User: The target is the UPF0235 protein DRJ52_04090, from a Thermoprotei archaeon: MANYLIEDRDGVFLKVMVKSRAKANRIVGVEGDYLVVEIAAPPTAGRANTELLKFLRKELGVSQIAIIRGMRSRDKILFLRDADPAKVREAIEKILGESS

The starting binder is an antibody Fv: VH: QVQLVQSGAEVKKPGSSVKVSCKASGGGYGVFAISWVRQAPGQGLEWMGRIIPNAVYQNYAQKFQGRVTITADESTSTAYMELSSLRSEDTAVYYCASNPFIGTRLTRGFDIWGQGTMVTVSS VL: DIQMTQSPSSLSASVGDRVTITCRASQGEKSSLAWYQQKPGKAPKLLIYDASKLQTGVPSRFSGSGSGTDFTFTISSLQPEDIATYYCQQDYTRPLTFGGGTKVEIK

Predicted structure:
């Protein structure tokens, strides 16, 4: 079972693997315990990170999201502050089911 | 593997403040949240508060609200706990603790602890 | 605040004995409970998380069970190196709270 979403009392942790320089922003699938996210931005000067956070805020309907680990790595840990774990899981699973 | 290394013991006067540091080092895995737990001599454990670094999120036990400030500096991988208006009852060992990844698994308990910092408050 | 009532406060047992320690939460129906071992002068060591899950590297003689408000920690066969104080800790309501501890000694 993939463990990309970890419930916390104060929000949700997400393990993501970012593939930069993509044609479009999208949640693609799961590799190991990481949610694979394609980002239409270069990895330089924090541009991919900025685009990732903007995209996921909109896509998952969350207001506060930060990179807490992996700022300079494609393998990242994000924290979705005050997010409801059930709603976030449901949103991701719907997206992944639609991309099959 | 992640290690938490704390600053050295301190002796303080009542009414002053103390700031204890907790540096995370080792491995490529980050510390998700850092909590501060204290233990008075011969006593049990008492949770004080928590920070999630880079998320700008602090959370304190009500008992310490107004006296404790927990901060973090991601560039140095260091968290800080500052306790003000010290009293003799604040004499304790202060621990930082966290739930890091172990491999690809996140634990819910405090798996990693600092070595502790003795703070003695006496006149 | 959730109060964690831990029993007994101390116990003495022989090597090889089965040891049982209990924690009762003043309220709650979640299984987010941890058990720690602490030796004098040392930081606590996590043994059990989520009430029953054994932390990596912890001997299998340690176990935990329970849910809701009643939780049990067991050492199936006490060893000399298990002399320590044991604490439970809840993580479903802030502030996070610990039981009062159980000091375990060898007869």
């Amino acid at each position: 079972m993939a463990n990309y979403l970890i419930e916390d009392r104060d929000g949700v942790f997400l393990k993501v693997m970012v593939k930069s320089r993509a044609k479009a922003n999208r949640i693609v699938g799961v590799e190991g315990d990481y949610l694979v996210v394609e980002i239409a931005a270069p990895p330089t000067a924090g541009r991919a990170n900025t685009e990732l956070l903007k995209f996921l805020r909109k896509e998952l309907g969350v207001s506060q999201i930060a990179i807490i680990r992996g700022m300079r790595s494609r393998d990242k840990i994000l924290f979705l502050r005050d997010a409801d774990p059930a709603k976030v899981r449901e949103a991701i699973e719907k997206i992944l089911g639609e991309s099959s | 593997q992640v290690q938490l290394v704390q600053s050295g013991a301190e002796v303080k006067k009542p009414g002053s403040s103390v700031k204890v540091s907790c540096k995370a080092s080792g491995g490529g895995y980050g510390v998700f949240a850092i909590s501060w737990v204290r233990q008075a001599p011969g006593q049990g454990l008492e949770w004080m508060g928590r920070i999630i670094p880079n998320a700008v999120y602090q959370n304190y036990a009500q008992k310490f609200q107004g006296r404790v400030t927990i901060t973090a500096d991601e560039s140095t991988s260091t968290a800080y706990m500052e306790l003000s208006s010290l009293r003799s009852e604040d004499t304790a060992v202060y621990y930082c603790a966290s739930n890091p990844f172990i491999g690809t698994r996140l634990t819910r308990g405090f798996d990693i602890w600092g070595q502790g910092t003795m703070v003695t408050v006496s006149s | 605040d959730i109060q964690m009532t831990q029993s007994p406060s101390s116990l003495s047992a022989s090597v090889g004995d089965r040891v049982t320690i209990t924690c009762r939460a003043s309220q709650g129906e979640k299984s987010s409970l941890a058990w720690y071992q602490q030796k004098p002068g040392k930081a606590p060591k996590l043994l059990i998380y989520d009430a029953s899950k054994l932390q990596t590297g912890v001997p299998s003689r340690f176990s935990g069970s329970g849910s809701g408000t009643d939780f049990t920690f067991t050492i199936s066969s006490l060893q000399p190196e298990d002399i320590a104080t044991y604490y439970c800790q809840q993580d479903y309501t802030r502030p996070l709270t610990f039981g009062g501890g159980t000091k375990v000694e060898i007869k």

Where does it sit?

Advisor: On strands bearing the hydrophobic Ile6, Phe13, Ile68, Ile77 and Phe79, and on the charged loop Asp8, Arg9, Asp10. Target residues have no prefix, while H: and L: mark the binder's heavy and light chains, each numbered sequentially. All structures and effects on binding here are computed, not measured.

User: H:Phe32 in CDR-H1 packs against Phe13 and Ile68. Would editing H:Phe32 to Asn improve our hit?

Advisor: No, it's predicted to be a lateral change. Asn only grazes Ile68, Arg69 and Ile77, but H:Gly28 gains a backbone hydrogen bond to Arg69 and H:Tyr57 meets Phe79, which may compensate.

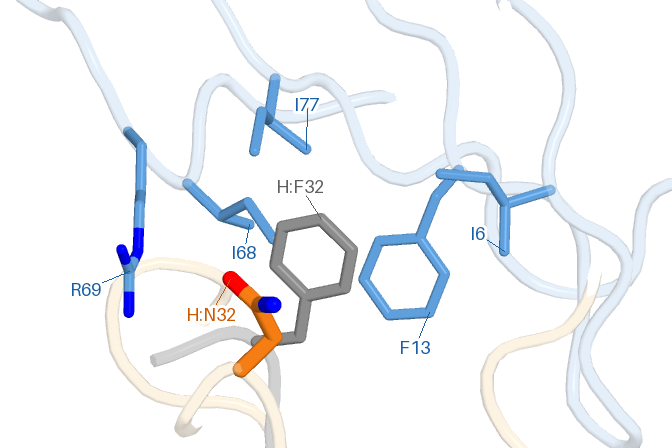
H:Phe32 to Asn near Phe13 and Ile68, with the old side chain gray, the new one orange and target residues blue. Throughout, dashed lines are the polar contacts of just the one model drawn; the text follows the consensus of the predictions, so the two can differ.

User: H:Leu106 in CDR-H3 rests on Ile6 and Phe13. Is the interaction likely to be reinforced by H:Leu106 to Thr?

Advisor: Yes, likely reinforced, and this mutant becomes the current lead. Thr packs on Asp8 and Phe13 and hydrogen-bonds to Asp8 and the Glu7 backbone. The main chains of H:Thr106 and H:Thr104 both pair with Glu7, while backbone bonds to Lys15 and Arg9 disappear. Fitting the loop along the strand's edge probably explains the gain.

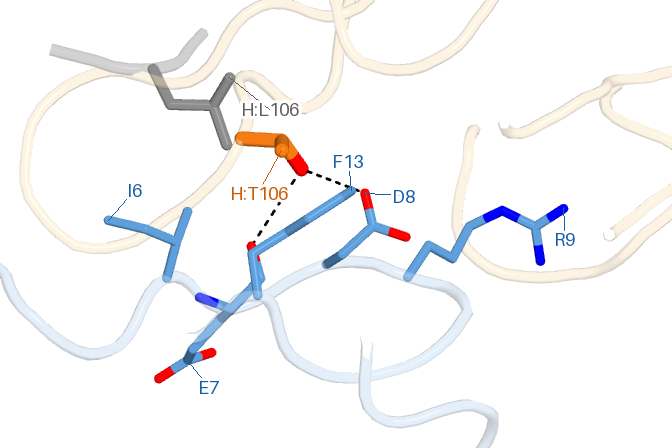
H:Leu106 to Thr near Glu7, Asp8 and Phe13, with the old binder laid onto the new pose.

User: H:Tyr29 just brushes Arg69, as L:Tyr92 does Arg9. Say whether H:Tyr29 to Pro with L:Tyr92 to His raises binding.

Advisor: It doesn't; predicted binding is flat. Pro makes no lasting contact and His still brushes Arg9, so these rings probably contribute little.

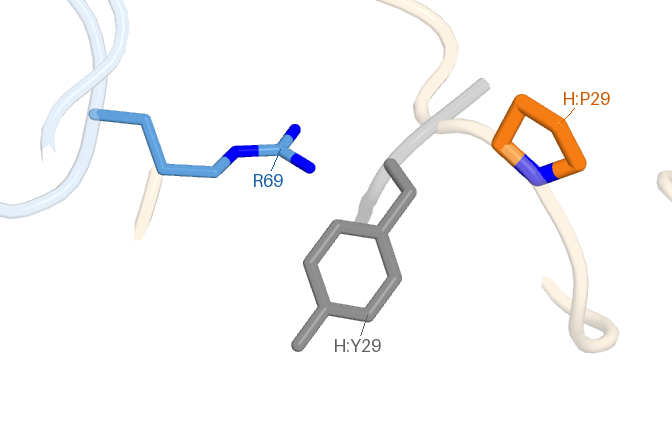
H:Tyr29 to Pro near Arg69.

User: H:Thr106 bonds to Glu7 and Asp8, and L:Arg94 in CDR-L3 forms a salt bridge with Asp10. Would H:Thr106 to Val plus L:Arg94 to Tyr improve on the current lead?

Advisor: No, the modelled change is lateral. Val lacks the hydroxyl but keeps the packing and main-chain pairing. Tyr lies against Arg9 and Asp10 and hydrogen-bonds to Asp10. Shape may matter more than the hydroxyl at H:106, though the edits could offset each other.

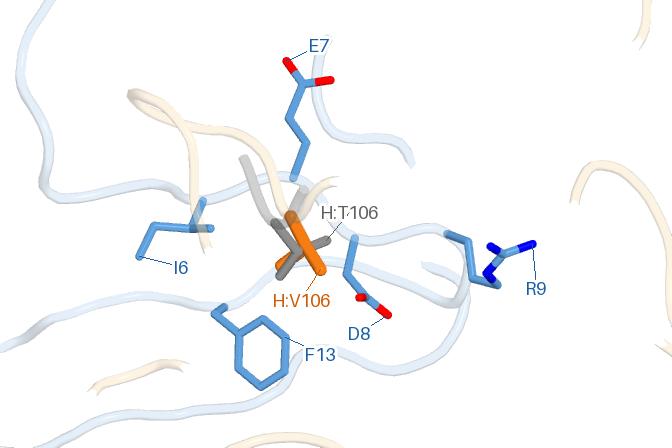
H:Thr106 to Val near Glu7, Asp8 and Phe13.

User: H:Asn54 in CDR-H2 packs on Ile68 and hydrogen-bonds to its backbone, while H:Arg108 skims Arg9. Are H:Asn54 to Met and H:Arg108 to Gln likely to reinforce the interaction?

Advisor: No, it's likely undermined badly. The pose shifts: Met reaches Ile6 and makes a backbone bond to Arg69, Gln has no stable contact, and H:Ile52 leaves Phe79. Losing Asn's polar anchor is a plausible cause, though neither edit is isolated.

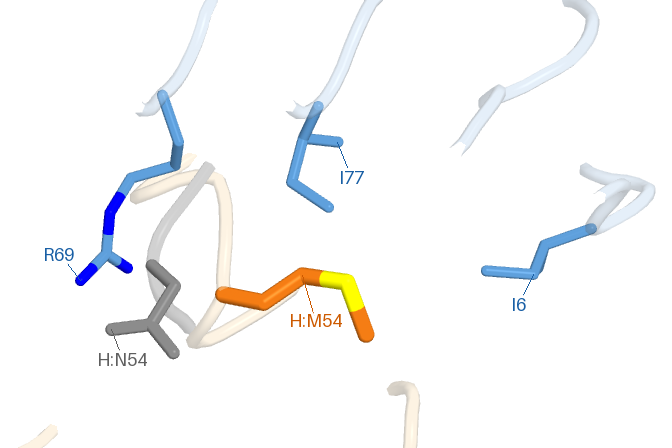
H:Asn54 to Met near Ile6, Arg69 and Ile77, with the old binder laid onto the new pose.

User: H:Phe32 now covers Phe13, Ile68, Arg69 and Ile77, with H:Arg108 still skimming Arg9. Say whether H:Phe32 to Met with H:Arg108 to Pro raises binding.

Advisor: It doesn't; computed binding is level. Met covers the same residues, suggesting a flexible hydrophobic chain can replace the ring. Pro loses the Arg9 contact, which seems dispensable at this stage.

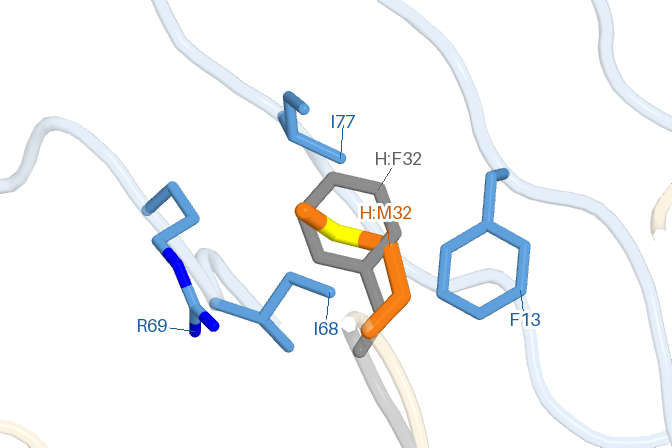
H:Phe32 to Met against Phe13, Ile68, Arg69 and Ile77.

User: H:Val31 lightly touches Arg69. Would the H:Val31 to Ala mutant be a better hit?

Advisor: No, a lateral move is predicted. Ala touches Arg69 just as lightly, so Val's branches probably add little.

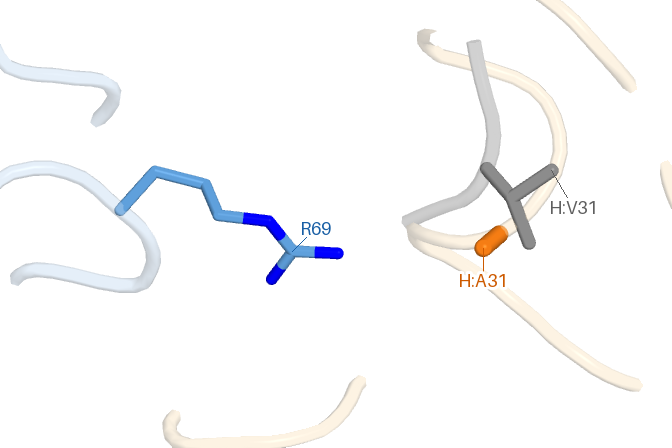
H:Val31 to Ala near Arg69.

User: H:Phe101 in CDR-H3 packs on Ile6 and Lys15, and L:Arg94 pairs with Asp10. Is the interaction likely to be reinforced by H:Phe101 to Arg and L:Arg94 to Val?

Advisor: No, likely severely undermined, with no reliable pose. Arg would bring positive charge near Lys15, and Val can neither salt-bridge nor hydrogen-bond to the Asp10 side chain. Either could be responsible.

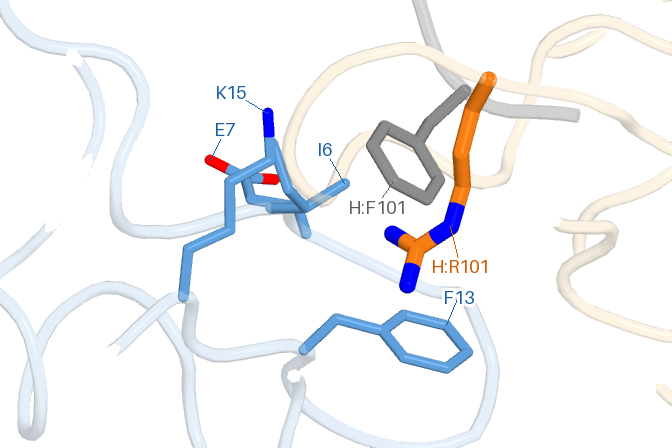
H:Phe101 to Arg near Ile6 and Lys15, with the mutant laid onto the earlier pose.

User: H:Phe101 has those same contacts, and L:Ser32 in CDR-L1 has no steady partner. Say whether H:Phe101 to Tyr with L:Ser32 to Tyr raises binding.

Advisor: It does in the prediction, and both edits enter the current lead. H:Tyr101 keeps Ile6 but leaves Lys15, H:Phe32 also reaches Ile6, and L:Tyr32 stays off the target. Better packing around Ile6 may help, but the contacts don't clearly explain the gain or credit either edit.

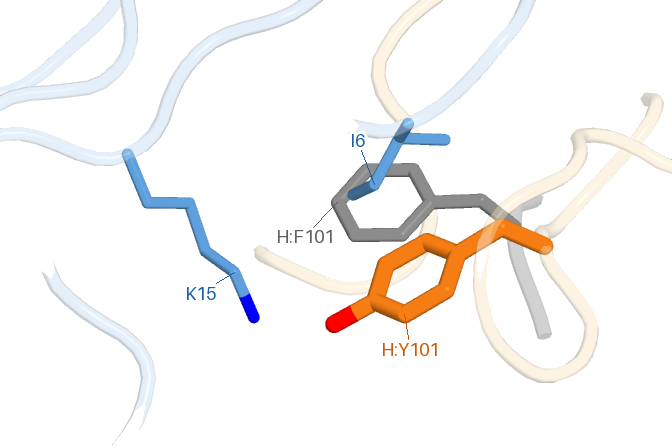
H:Phe101 to Tyr near Ile6 and Lys15.

User: H:Thr104 packs on Asn3 and pairs with the Glu7 backbone. Would H:Thr104 to Asn improve our hit?

Advisor: No, it's expected to be lateral. Asn drops Asn3 but retains the pairing, so the main chain probably does the work here.

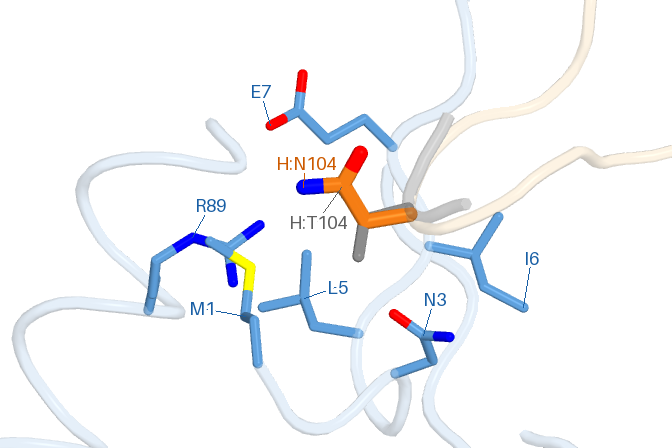
H:Thr104 to Asn near Asn3 and Glu7.

User: H:Ile52 in CDR-H2 sits on Phe13, Ile68 and Phe79, and H:Arg105 lies against Glu7. Are H:Ile52 to Leu and H:Arg105 to Ile likely to reinforce the interaction?

Advisor: No, it's likely greatly undermined, and no dependable pose emerges. Leu's different branching may fit the patch poorly, or Ile may be a poor neighbor for acidic Glu7. The two effects can't be separated.

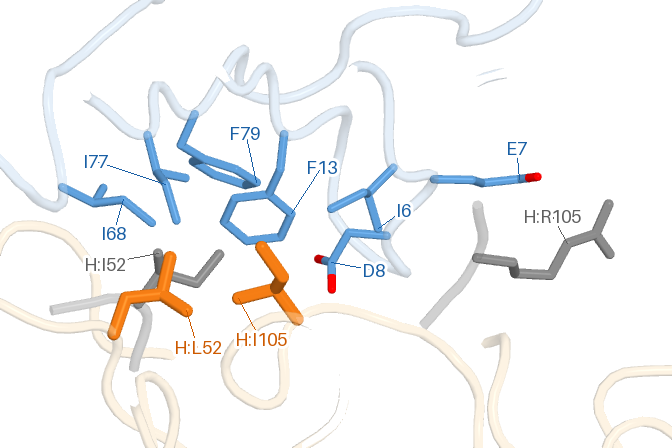
H:Ile52 to Leu and H:Arg105 to Ile near Glu7, Phe13, Ile68 and Phe79.

User: With H:Ile52 on that patch and H:Thr104 by Asn3 and Glu7, say whether H:Ile52 to Asp plus H:Thr104 to Asn raises binding.

Advisor: It doesn't; it sharply lowers predicted binding and leaves the pose uncertain. H:Asn104 alone is neutral, which points to H:Asp52. Burying a carboxylate among hydrophobic side chains is probably costly.

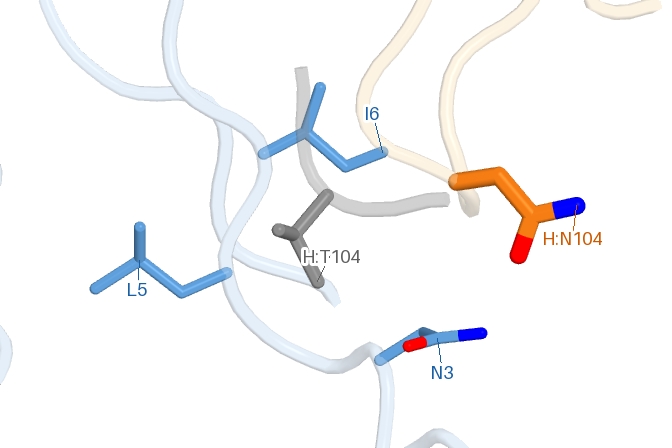
H:Thr104 to Asn near Asn3, Leu5 and Ile6, with the mutant laid onto the earlier pose.

User: L:Leu96 in CDR-L3 packs against Arg9. Would L:Leu96 to His improve on the current lead?

Advisor: No, a setback is predicted. His still packs on Arg9, and L:Arg94 is no longer close to that like charge, so the contacts don't account for it. A polar ring may suit this spot less well than Leu.

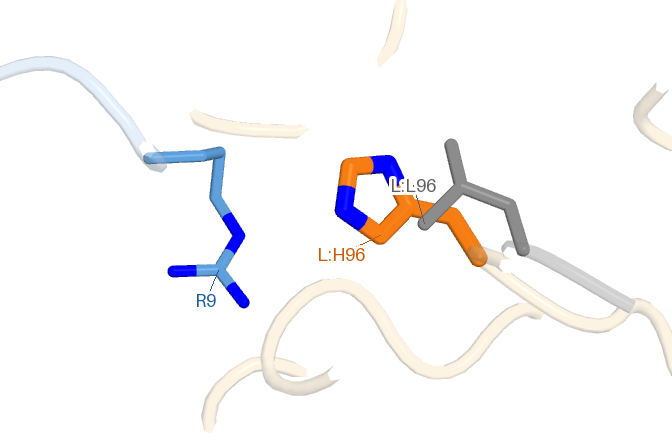
L:Leu96 to His beside Arg9.

User: H:Phe32 spans Ile6, Phe13, Ile68, Arg69 and Ile77, and H:Ile52 meets Phe13, Ile68 and Phe79. Is the interaction likely to be reinforced by H:Phe32 to Leu with H:Ile52 to Ala?

Advisor: No, likely heavily undermined, with no convincing pose. Both side chains shrink, probably leaving the hydrophobic patch underfilled. Every mutant altering H:Ile52 fares badly, though each carries another edit too.

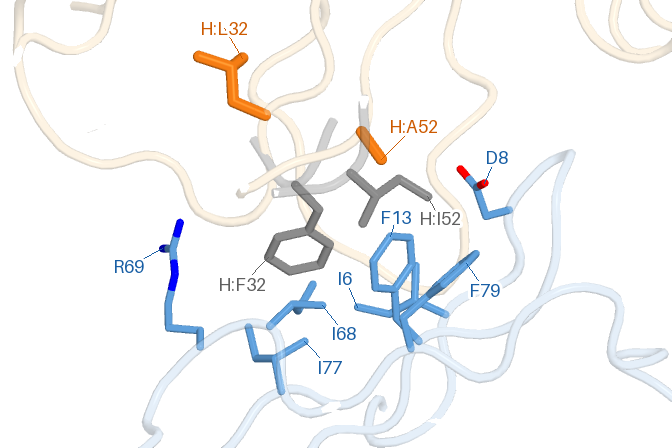
H:Phe32 to Leu and H:Ile52 to Ala near Phe13, Ile68, Ile77 and Phe79.

User: The H:Gly28 backbone bonds to Arg69, and H:Arg50 in CDR-H2 forms salt bridges with Asp8 and Asp10. Say whether H:Gly28 to Lys with H:Arg50 to Thr raises binding.

Advisor: It doesn't; modelled binding drops steeply, without a trustworthy pose. Short, neutral Thr cannot replace those salt bridges, and Lys would add positive charge near Arg69. Both may contribute.

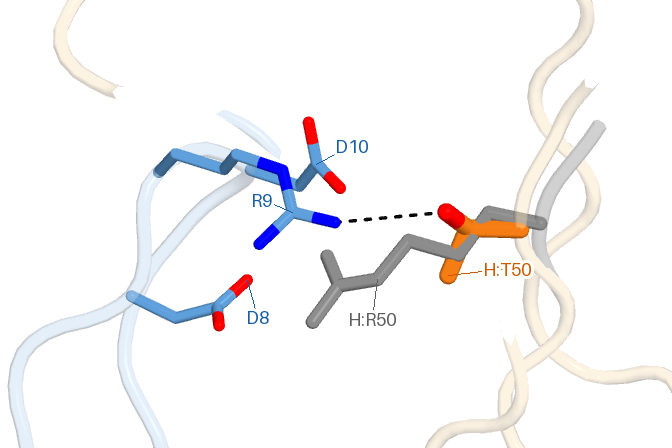
H:Arg50 to Thr near Asp8, Arg9 and Asp10.

User: H:Phe32 still spans the surface from Ile6 to Ile77. Would H:Phe32 to Gly improve our hit?

Advisor: No, a large setback is predicted. Gly holds no contact, the pose shifts, H:Ile52 leaves Ile68, and H:Val31 loses a backbone bond to Arg69. Since earlier leads tolerate Asn and Met, the position seems to need a side chain, though not necessarily a ring. Gly may also loosen the loop.

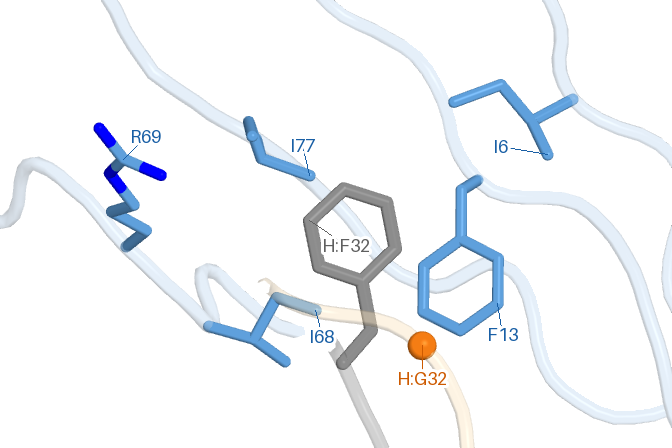
H:Phe32 to Gly near Ile6, Phe13, Ile68, Arg69 and Ile77.

User: H:Val31 makes that backbone bond to Arg69, and H:Val56 in CDR-H2 grazes Arg81. Are H:Val31 to Ile and H:Val56 to Gly likely to reinforce the interaction?

Advisor: Yes, likely reinforced, so the current lead takes both. Each position keeps its contact, H:Phe32 leaves Ile6, and H:Arg50 replaces L:Arg94 as the like charge near Arg9. That offers no clear explanation, although Gly might let its loop settle more easily.

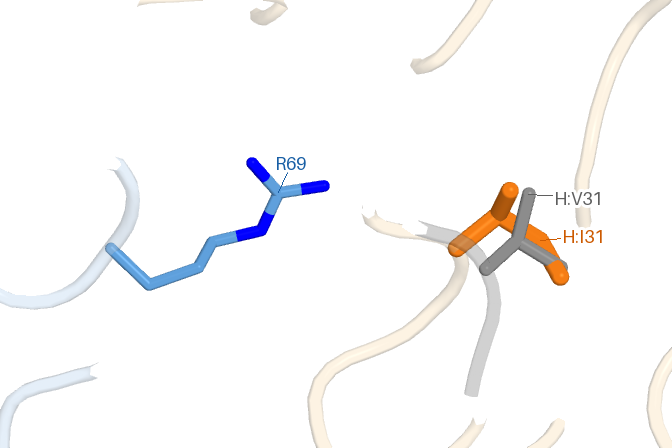
H:Val31 to Ile near Arg69.

User: In CDR-H3, H:Arg108 now packs on Arg9 and H:Phe110 brushes it. Say whether H:Arg108 to Ser with H:Phe110 to Trp raises binding.

Advisor: It doesn't; it lowers predicted binding. Neither new residue holds on to Arg9, and L:Arg94 comes close to that like charge again, though H:Tyr101 reaches Lys15. Lost packing around Arg9, or Trp's bulk, may be the cause.

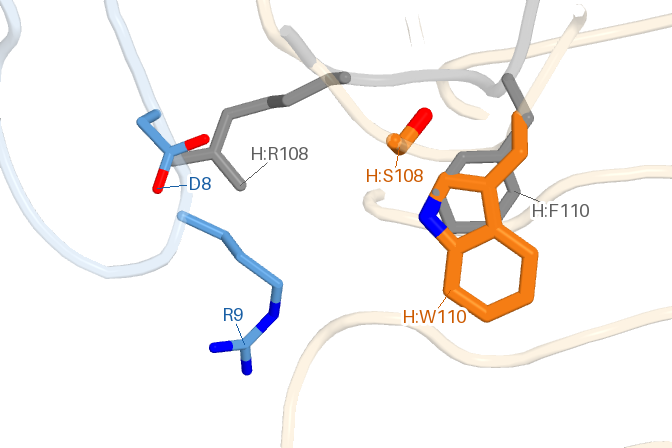
H:Arg108 to Ser and H:Phe110 to Trp near Asp8 and Arg9.

User: Which design comes out best?

Advisor: The one carrying H:Val31 to Ile, H:Val56 to Gly, H:Phe101 to Tyr, H:Leu106 to Thr and L:Ser32 to Tyr: VH: QVQLVQSGAEVKKPGSSVKVSCKASGGGYGIFAISWVRQAPGQGLEWMGRIIPNAGYQNYAQKFQGRVTITADESTSTAYMELSSLRSEDTAVYYCASNPYIGTRTTRGFDIWGQGTMVTVSS VL: DIQMTQSPSSLSASVGDRVTITCRASQGEKSYLAWYQQKPGKAPKLLIYDASKLQTGVPSRFSGSGSGTDFTFTISSLQPEDIATYYCQQDYTRPLTFGGGTKVEIK

It is predicted to bind far better than the start, with moderate confidence in the interface. In its final model, the hydrogen bonds to Glu7 come from H:Arg105, H:Thr106 and H:Thr107.

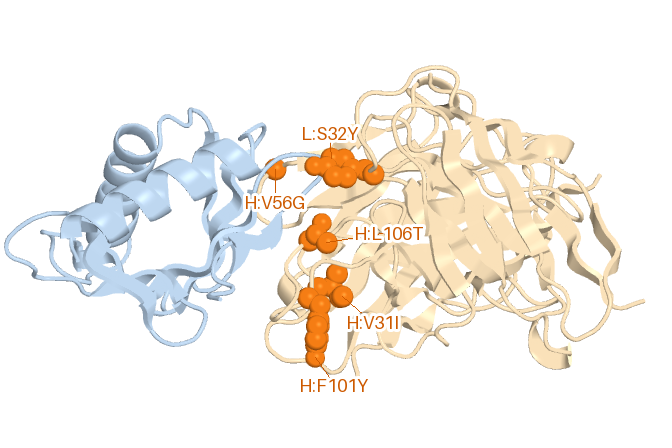
The final complex, with the target pale blue, the binder pale orange and side chains that differ from the start as orange spheres.

User: What does this target want from a binder?

Advisor: The predictions favor hydrophobic cover over Phe13, Ile68, Ile77 and Phe79, with Ile at H:52 and a substantial side chain such as Phe or Met at H:32. Beside them, H:Asn54 bonds to the Ile68 backbone. They also favor CDR-H3 pairing with the Glu7 backbone, with a small branched residue at H:106, and an aromatic at H:101.

At the charged loop, the favored design has H:Arg50 on Asp8 and Asp10, a hydrogen-bond donor at L:94 for Asp10, and L:Asp91, L:Leu96 and H:Arg108 around Arg9.

The predictions argue against Gly at H:32, His at L:96 and Asp at H:52. On the less certain evidence of paired edits, they also discourage reshaping H:Ile52, replacing H:Arg50 or H:Asn54, and adding positive charge near Lys15 or Arg69.